# Design review: an antibody Fv against a DUF4286 protein

The target is a DUF4286 domain-containing protein from Cystobacterineae.

Target sequence: MTTALYVVVIDVEPGAEAAWNHWHEATHVPEVLREPGFRGCRKWKDTERAPDGWARYVCHFELSSEADFARYTTSDAAKHLRAESLARFGTMTRYARQVLTEVKRF

Starting Fv, numbered sequentially along each chain: VH: QVQLVQSGAEVKKPGASVKVSCKAFGYTFTSQPIHWVRQAPGQGLEWVGWIKPKSGRTKYAQKFQGRVTMTRDTSISTAYMELSRLRSDDTAVYYCARHSRSGGTAGLAVWGQGTMVTVSS VL: DIQMTQSPSSVSASVGDRVTIACRASQDIDYNLNWYQQRPGKAPQLLIYAADLLQSGVPSRFSGSGSGTDFTLTINSLQPEDFATYYCQQSRYGPYTFGGGTKLEIK

Predicted complex (target, then binder):
């Protein structure tokens, strides 16, 4: 079973940053982590801003497998979580996503 | 009921300016941007820019930079788009639009009825 | 600027048909893709936002799919009121560009 890392890069408009972080940390991430296959999340802030001056955050969601990620990304839960995020902050955030598998741990 | 109501049709000569208004009803005008989108006869939709009514900050598509000015009057919940140095290819219907009430969808959920601007020599 | 390419530019179909319309972005826009319907003489109306989320009041025969650069609007069981022009729009990076449109004509 190959573990997977779901990497989400989030750019946030400066005026929304505090409110987004409060909601993201208290509500959104915990809801994602309740979904099958998720083991945890580490949230990072980029030391540099996005080119247009927005703040940049990176979330590393650990999953049990690529299969669990594939199931999550097409699920009603994932669709609902994206809808909620957009309803609250859609015009004040931007997302990029990728999925990685571990090659070697040192 | 949330709606956007625009000023009436305009006929202008080349070189003139036009100012189109967009009055907001049924929501807090300062809560989200007003976008402007135009459509030349028989053509597709073209994004012109937006204004954030609370701050007055704007962003324009590059092709309109230097010719378009977006303003607002928060006391009457009205946004304006002024286009200067008009050319015949500026003939279009000009729409104002906003996002959904939740402010988060990025899709333009509410549209004005459109304002026809005709530029003819 | 992000260029949005729609295909086909027009399609003729009958009531009850399934119709698909494609939209391609020149670079990754994640899920930031919106679909609009425009009937002749009317302002555009939002159908789908965030690639696959149905706007309130839009019939369930409309659906969207895709992420990244390739997106599809599907109309199941076409109705007479559905012949119109359809536009995609990206909303990830300004300017928030539209596709060229797809005119759906009923046979």
């Amino acid at each position: 079973m190959t573990t997977a890392l779901y990497v989400v890069v989030i750019d946030v408009e400066p005026g929304a940053e505090a409110a987004w972080n409060h909601w993201h940390e208290a509500t959104h991430v915990p809801e994602v982590l309740r979904e099958p296959g998720f083991r945890g999340c580490r949230k990072w802030k980029d030391t540099e801003r996005a080119p247009d001056g927005w703040a940049r955050y990176v979330c590393h969601f650990e999953l049990s497998s690529e299969a669990d990620f594939a199931r999550y990304t097409t699920s009603d839960a994932a669709k609902h979580l994206r809808a909620e995020s957009l309803a609250r902050f859609g015009t004040m955030t931007r997302y990029a996503r990728q999925v990685l598998t571990e090659v070697k741990r040192f | 009921q949330v709606q956007l109501v625009q000023s009436g049709a305009e006929v202008k000569k080349p070189g003139a300016s036009v100012k189109v208004s967009c009055k907001a009803f049924g929501y807090t005008f300062t809560s989200q941007p007003i976008h402007w989108v135009r459509q030349a006869p028989g053509q597709g939709l073209e994004w012109v820019g937006w204004i954030k009514p609370k701050s007055g900050r704007t962003k324009y598509a590059q092709k309109f930079q230097g010719r378009v000015t977006m303003t607002r009057d928060t006391s009457i919940s009205t946004a304006y788009m002024e286009l200067s140095r008009l050319r015949s290819d500026d003939t279009a219907v000009y729409y104002c639009a906003r996002h959904s009430r939740s402010g988060g969808t990025a899709g333009l959920a509410v549209w004005g009825q459109g304002t026809m601007v005709t530029v003819s020599s | 600027d992000i260029q949005m390419t729609q295909s086909p530019s027009s399609v003729s179909a009958s009531v009850g048909d399934r119709v698909t319309i494609a939209c391609r972005a020149s670079q990754d826009i994640d899920y930031n893709l919106n679909w609009y319907q425009q009937r002749p003489g009317k302002a555009p109306q939002l159908l789908i936002y965030a690639a696959d989320l149905l706007q309130s009041g839009v019939p369930s025969r409309f659906s969207g799919s895709g992420s990244g650069t390739d997106f599809t609007l599907t109309i199941n069981s076409l109705q007479p009121e559905d012949f119109a022009t359809y536009y995609c729009q990206q909303s990830r990076y300004g300017p928030y560009t539209f596709g060229g449109g797809t005119k759906l004509e009923i046979k």

All structures and outcomes here are computed predictions, and none has been checked by experiment.

## CDR-L1 and CDR-L2 at the target's helix and strand

The first variant puts tryptophan in place of light-chain Ala50, a CDR-L2 residue that only grazes target Leu86. It ranks far worse than the starting design, which remains the template, the best design so far on which each variant is built. No reliable binding pose emerges, possibly because an indole ring cannot fit where a methyl group sits.

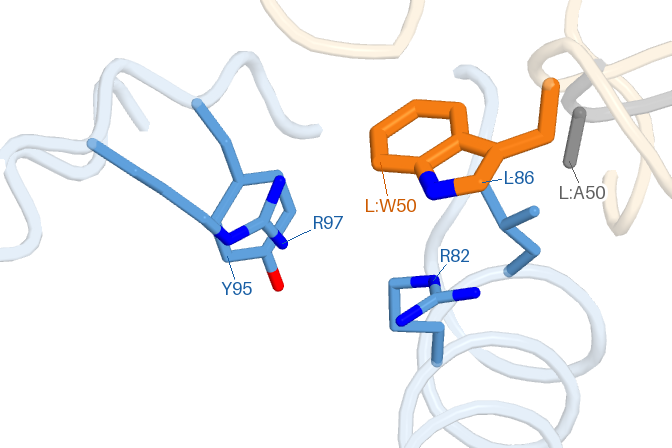
Tryptophan in place of light-chain Ala50, with the old side chain in gray, the new one in orange and target Arg82, Leu86, Tyr95 and Arg97 in blue. Each close-up shows one of several predicted models, with close polar atoms joined by dashes; the discussion ignores those that don't recur across predictions.

In CDR-L1, tyrosine goes in place of light-chain Asp30, which lies against the target strand residues Tyr95 and Arg97 and forms a salt bridge with the arginine. The substitution is predicted to impair binding severely. The Fv can no longer be placed with confidence, which suggests that a bulky, neutral ring cannot stand in for the charge pair.

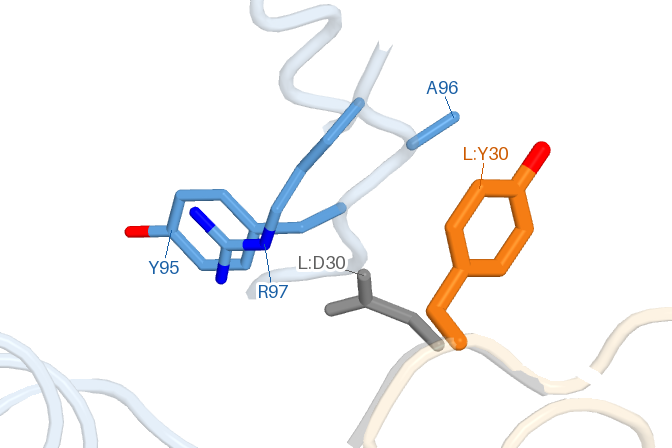
Tyrosine in place of light-chain Asp30, overlaid on the template's pose beside target Tyr95, Ala96 and Arg97.

Light-chain Asp52 in CDR-L2 forms a salt bridge with target Arg82, while its backbone hydrogen-bonds to target Lys79. With lysine in its place, the variant is far inferior by the score. Its pose is uncertain, but repulsion is a likely cause, since the substitution sets a positive charge beside two basic residues.

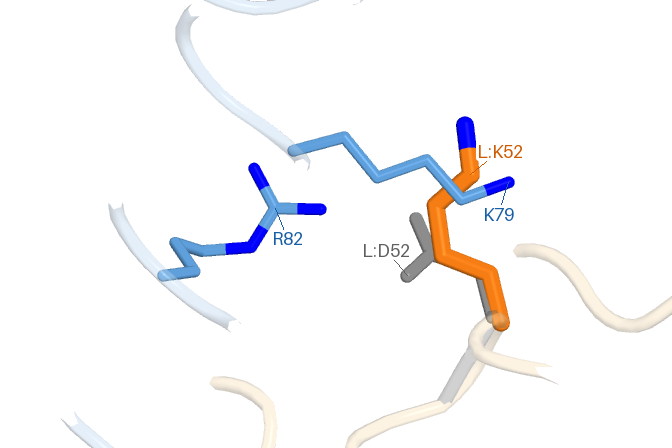
Lysine in place of light-chain Asp52, overlaid on the template's pose near target Lys79 and Arg82.

Another variant has tyrosine in place of the same light-chain Asp52, the partner of target Lys79 and Arg82. It ranks far worse than the template and yields no dependable pose. Tyrosine adds no positive charge, so losing the carboxylate may be damaging in itself, although the ring's bulk could contribute.

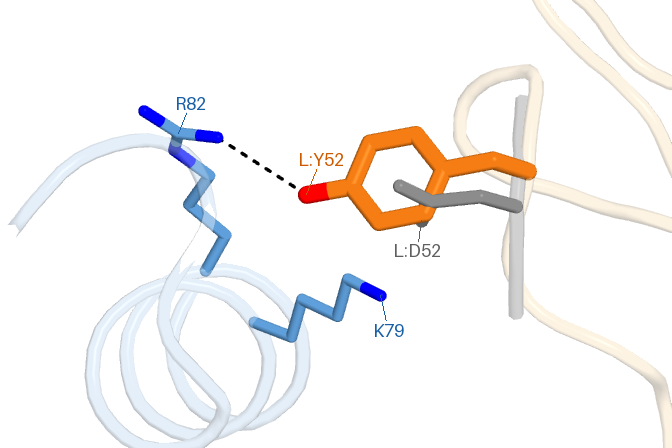
Tyrosine in place of light-chain Asp52, with target Lys79 and Arg82.

Serine in place of light-chain Asp30 changes the residue that meets target Tyr95 and Arg97 to a small, neutral one. This is expected to reduce affinity sharply, and the modelled complex is unreliable. Serine is unlikely to crowd its neighbors, so the shared problem with tyrosine here appears to be the missing negative charge.

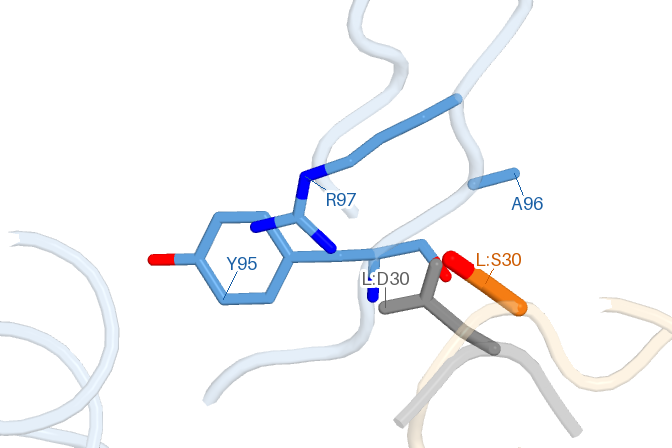
Serine in place of light-chain Asp30, with target Tyr95, Ala96 and Arg97.

Light-chain Leu53 in CDR-L2 rests on Lys79 and Ala83 of a target helix. Phenylalanine in its place ranks better, and this variant becomes the template. The ring keeps both contacts and also reaches target Arg82 and Leu86. A broader hydrophobic face probably covers more of the helix, including the aliphatic stems of the lysine and arginine.

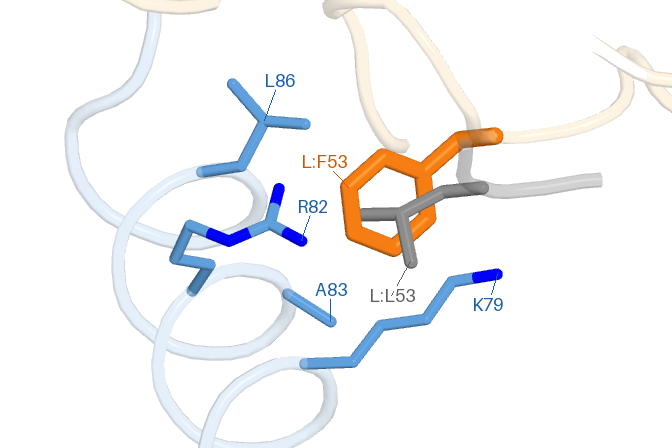
Phenylalanine in place of light-chain Leu53, with target Lys79, Arg82, Ala83 and Leu86.

On the template carrying light-chain Phe53, glutamate in place of light-chain Asp30 lengthens the acid that touches target Tyr95 and pairs with Arg97. The variant is inferior by the score. Glutamate retains the salt bridge and the packing, and it adds contact with target Ala96 and a hydrogen bond to the Arg97 backbone. These contacts do not explain the decline, though the longer, more flexible side chain may be costlier to hold in position.

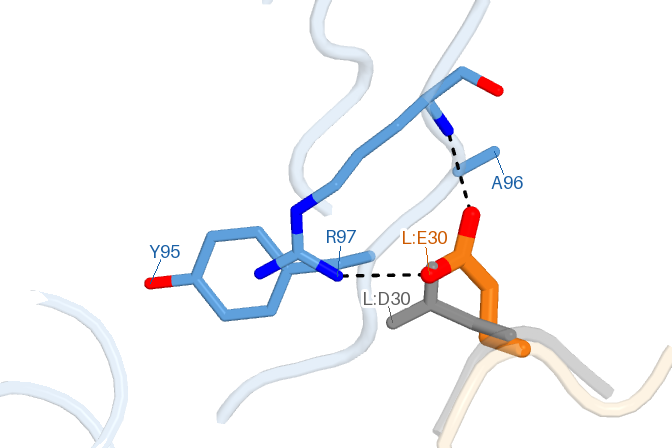
Glutamate in place of light-chain Asp30, with target Tyr95, Ala96 and Arg97.

Glycine in place of light-chain Asp52 removes the side chain that pairs with target Arg82, at a position whose backbone bonds to target Lys79. Predicted binding suffers greatly, and no well-defined pose is found. Glycine may loosen the loop, but the simplest reading of lysine, tyrosine and glycine together is that the interface depends on this salt bridge.

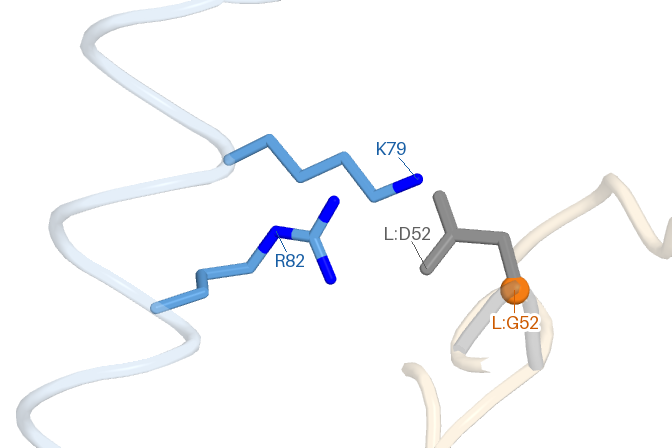
Glycine in place of light-chain Asp52, overlaid on the template's pose near target Lys79 and Arg82.

Light-chain Tyr31 in CDR-L1 lies against both Arg82 on the target's helix and Arg97 on its strand. Tryptophan in its place ranks far worse. The indole still meets both arginines and extends to target Leu86 and Tyr95, so lost packing is not an evident cause. The larger ring may fit awkwardly, or the tyrosine hydroxyl may suit these charged surroundings better.

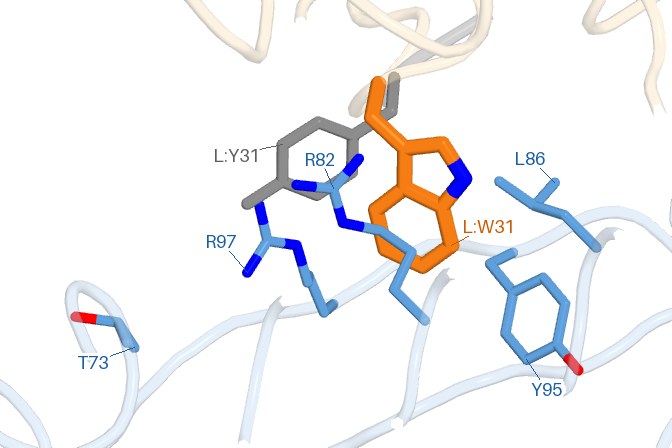
Tryptophan in place of light-chain Tyr31, with target Thr73, Arg82, Leu86, Tyr95 and Arg97.

## CDR-L3 and CDR-H2 at target Arg94 and Glu13

Phenylalanine in place of light-chain Tyr93 removes the hydroxyl from a CDR-L3 ring that leans on target Arg94. The variant ranks about level with the template, which keeps its tyrosine. Phenylalanine makes the same contact, suggesting that the hydroxyl contributes little.

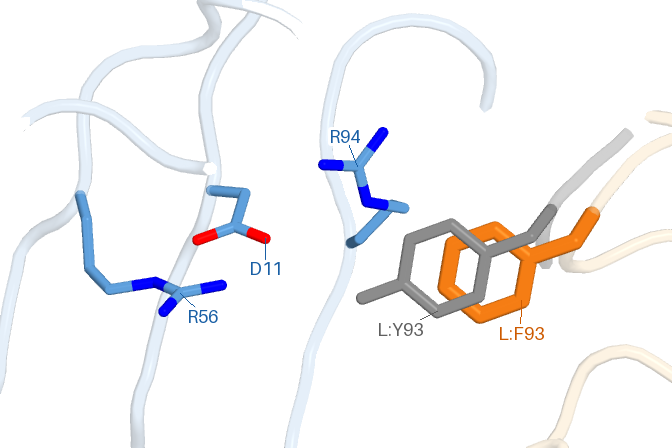
Phenylalanine in place of light-chain Tyr93, with target Asp11, Arg56 and Arg94.

Heavy-chain Lys52 in CDR-H2 forms a salt bridge with Glu13 in a target loop. Tyrosine in its place is expected to reduce affinity greatly. The prediction gives no trustworthy arrangement of the complex. A neutral ring cannot complement the glutamate's charge, so this pairing may be an important anchor for the heavy chain, although added bulk is not ruled out as the cause.

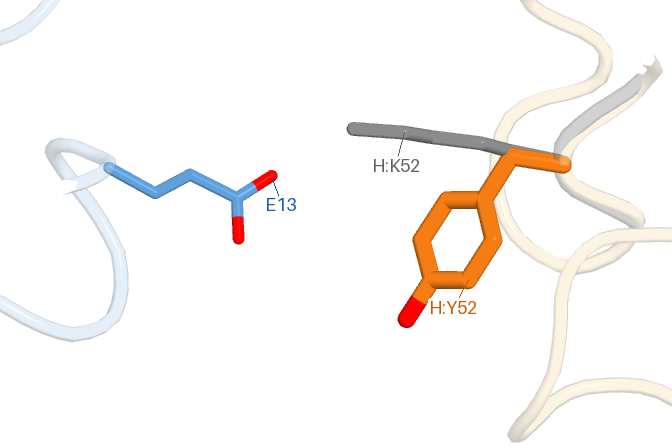
Tyrosine in place of heavy-chain Lys52, overlaid on the template's pose near target Glu13.

## The light chain around target Arg82 and Arg97

Aspartate in place of light-chain Phe53 puts an acid where the ring covers target Lys79, Arg82, Ala83 and Leu86. The variant is far inferior by the score, and its placement on the target is uncertain. Despite the positive charges nearby, this position seems to call for nonpolar surface, which fits the order of phenylalanine, then leucine, then aspartate.

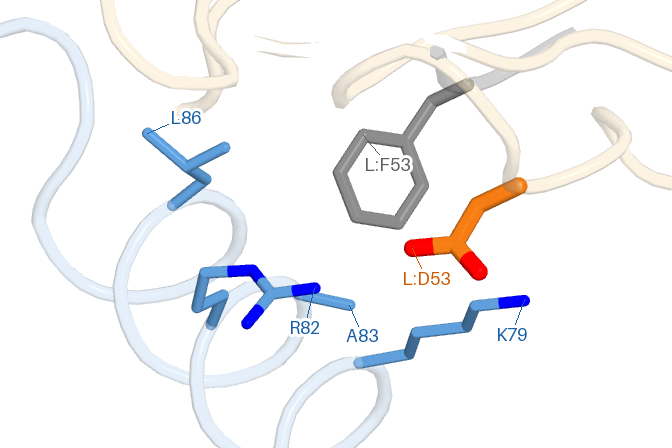
Aspartate in place of light-chain Phe53, with target Lys79, Arg82, Ala83 and Leu86.

With asparagine in place of light-chain Tyr31, a small neutral amide replaces the ring lying against target Arg82 and Arg97. The substitution is predicted to impair binding heavily, and no convincing pose results. Asparagine probably lacks the reach and broad flat face that let tyrosine engage both arginines.

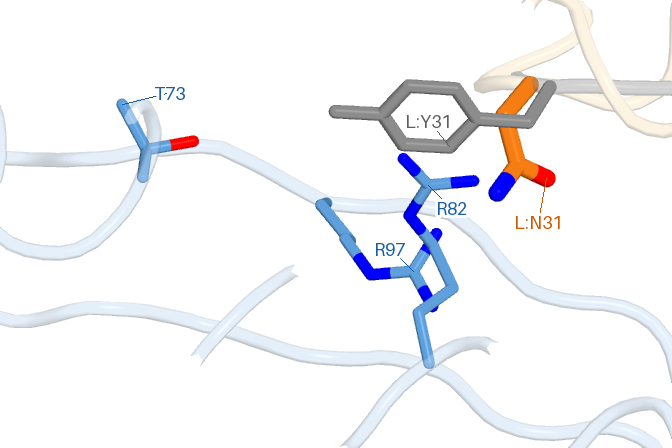
Asparagine in place of light-chain Tyr31, with target Thr73, Arg82 and Arg97.

Aspartate in place of light-chain Tyr31 offers a negative charge to the ring's neighbors, target Arg82 and Arg97. It ranks worse than the template, though the drop is smaller than with asparagine. The acid forms salt bridges with both arginines. Elsewhere, the backbone of light-chain Ala50 gains a hydrogen bond to target Arg82, while light-chain Arg92 loses its bond to the backbone of target Tyr95. Because aspartate and asparagine are similar in size, charge appears to recover part of what is lost with the ring.

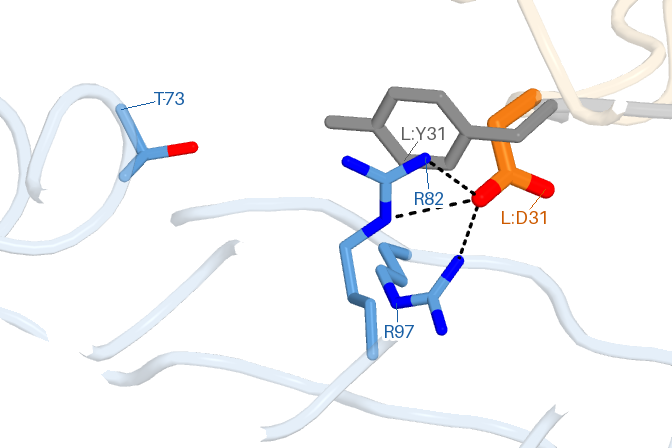
Aspartate in place of light-chain Tyr31, with target Thr73, Arg82 and Arg97.

Tyrosine in place of light-chain Asp30 comes up again, now alongside light-chain Phe53, replacing the acid that touches target Tyr95 and pairs with Arg97. Once more it ranks far worse and leaves the pose unresolved. The extra helix coverage from Phe53 apparently cannot make up for this substitution.

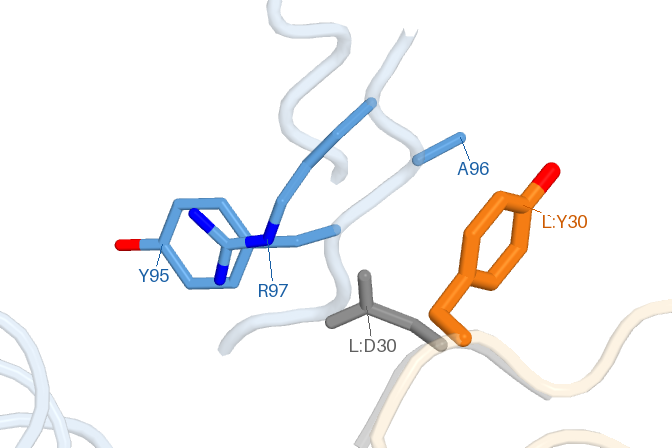
Tyrosine in place of light-chain Asp30, overlaid on the current template's pose beside target Tyr95, Ala96 and Arg97.

## CDR-H3 along target Leu86 to Thr91

Heavy-chain Ser102 hydrogen-bonds to the backbone of target Ala87 in the starting design, but only brushes that residue in the current template. Alanine in its place leaves predicted binding essentially unchanged and is not carried forward. The alanine makes no consistent contact with the target, and the serine probably has little left to lose in this pose.

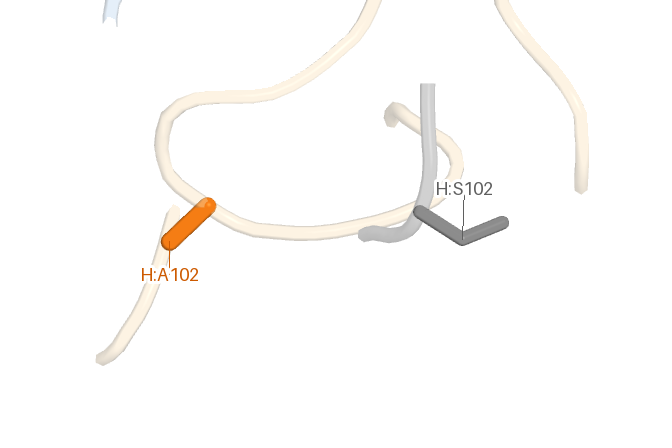
Alanine in place of heavy-chain Ser102, with the template overlaid on the variant's pose and no target residue near enough to draw.

Heavy-chain Thr105 shares a backbone-to-backbone hydrogen bond with target Leu86 in the starting design and only skims it in the current template. Histidine in its place is expected to enhance affinity greatly, and the variant becomes the template. The histidine makes just glancing contact with target Leu86 and Thr91, too little to explain the gain. However, heavy-chain Arg101 acquires a hydrogen bond to the backbone of target Ala87, so the benefit may come indirectly from how the loop sits.

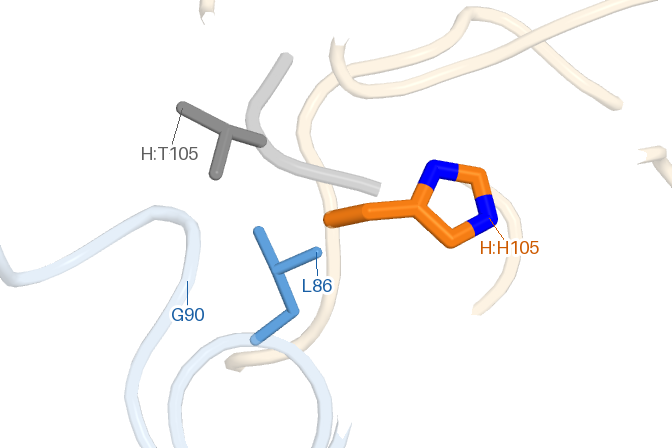
Histidine in place of heavy-chain Thr105, with target Leu86 and Gly90.

## The whole interface

The best design overall carries phenylalanine in place of light-chain Leu53 and histidine in place of heavy-chain Thr105. It ranks far better than the starting design, and its interface is predicted with confidence.

Its sequence: VH: QVQLVQSGAEVKKPGASVKVSCKAFGYTFTSQPIHWVRQAPGQGLEWVGWIKPKSGRTKYAQKFQGRVTMTRDTSISTAYMELSRLRSDDTAVYYCARHSRSGGHAGLAVWGQGTMVTVSS VL: DIQMTQSPSSVSASVGDRVTIACRASQDIDYNLNWYQQRPGKAPQLLIYAADFLQSGVPSRFSGSGSGTDFTLTINSLQPEDFATYYCQQSRYGPYTFGGGTKLEIK

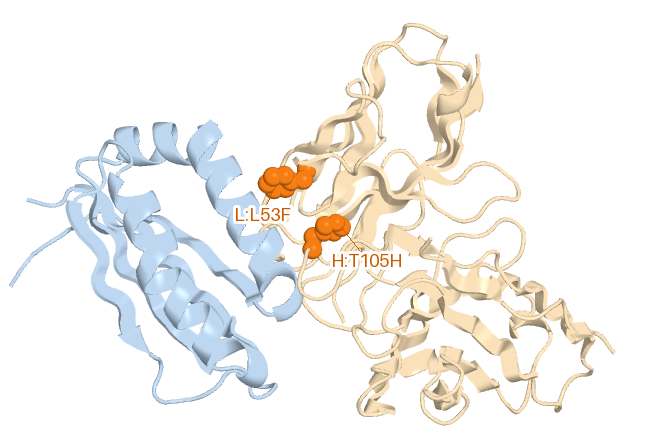
The whole final complex, with the target in pale blue, the Fv in pale orange and the substituted light-chain Phe53 and heavy-chain His105 side chains as orange spheres.

The predictions favor a binder that matches this target's charges: light-chain Asp30 with target Arg97, light-chain Asp52 with target Arg82, and heavy-chain Lys52 with target Glu13. Every tested substitution that removes one of these charges ranks far worse, and at light-chain position 30 even the longer glutamate falls short of aspartate.

Beside the salt bridges, they favor aromatic rings of suitable size, with light-chain Tyr31 against the two target arginines and light-chain Phe53 across the helix. Light-chain Ala50, which rests on target Leu86 in the best design, is much preferred to tryptophan. There is more freedom at light-chain position 93, where tyrosine and phenylalanine rank alike, and at heavy-chain position 102, where serine and alanine do.

In CDR-H3 they favor histidine at heavy-chain position 105 and a loop that bonds to the target's main chain. In the best design, heavy-chain Arg101 bonds to the backbone of target Ala87, and the backbones of heavy-chain Gly103 and Gly104 pair with those of target Gly90 and Thr91. In CDR-L3, light-chain Arg92 likewise bonds to the backbone of target Tyr95. No variant substitutes these arginines or glycines, so their importance is inferred from the structure alone.

The predictions argue against removing the paired charges, placing tryptophan at light-chain positions 31 or 50, and trading the rings at light-chain positions 31 or 53 for small polar residues. Added contacts alone are a poor guide, since light-chain Glu30 and Trp31 both touch more of the target and still rank worse.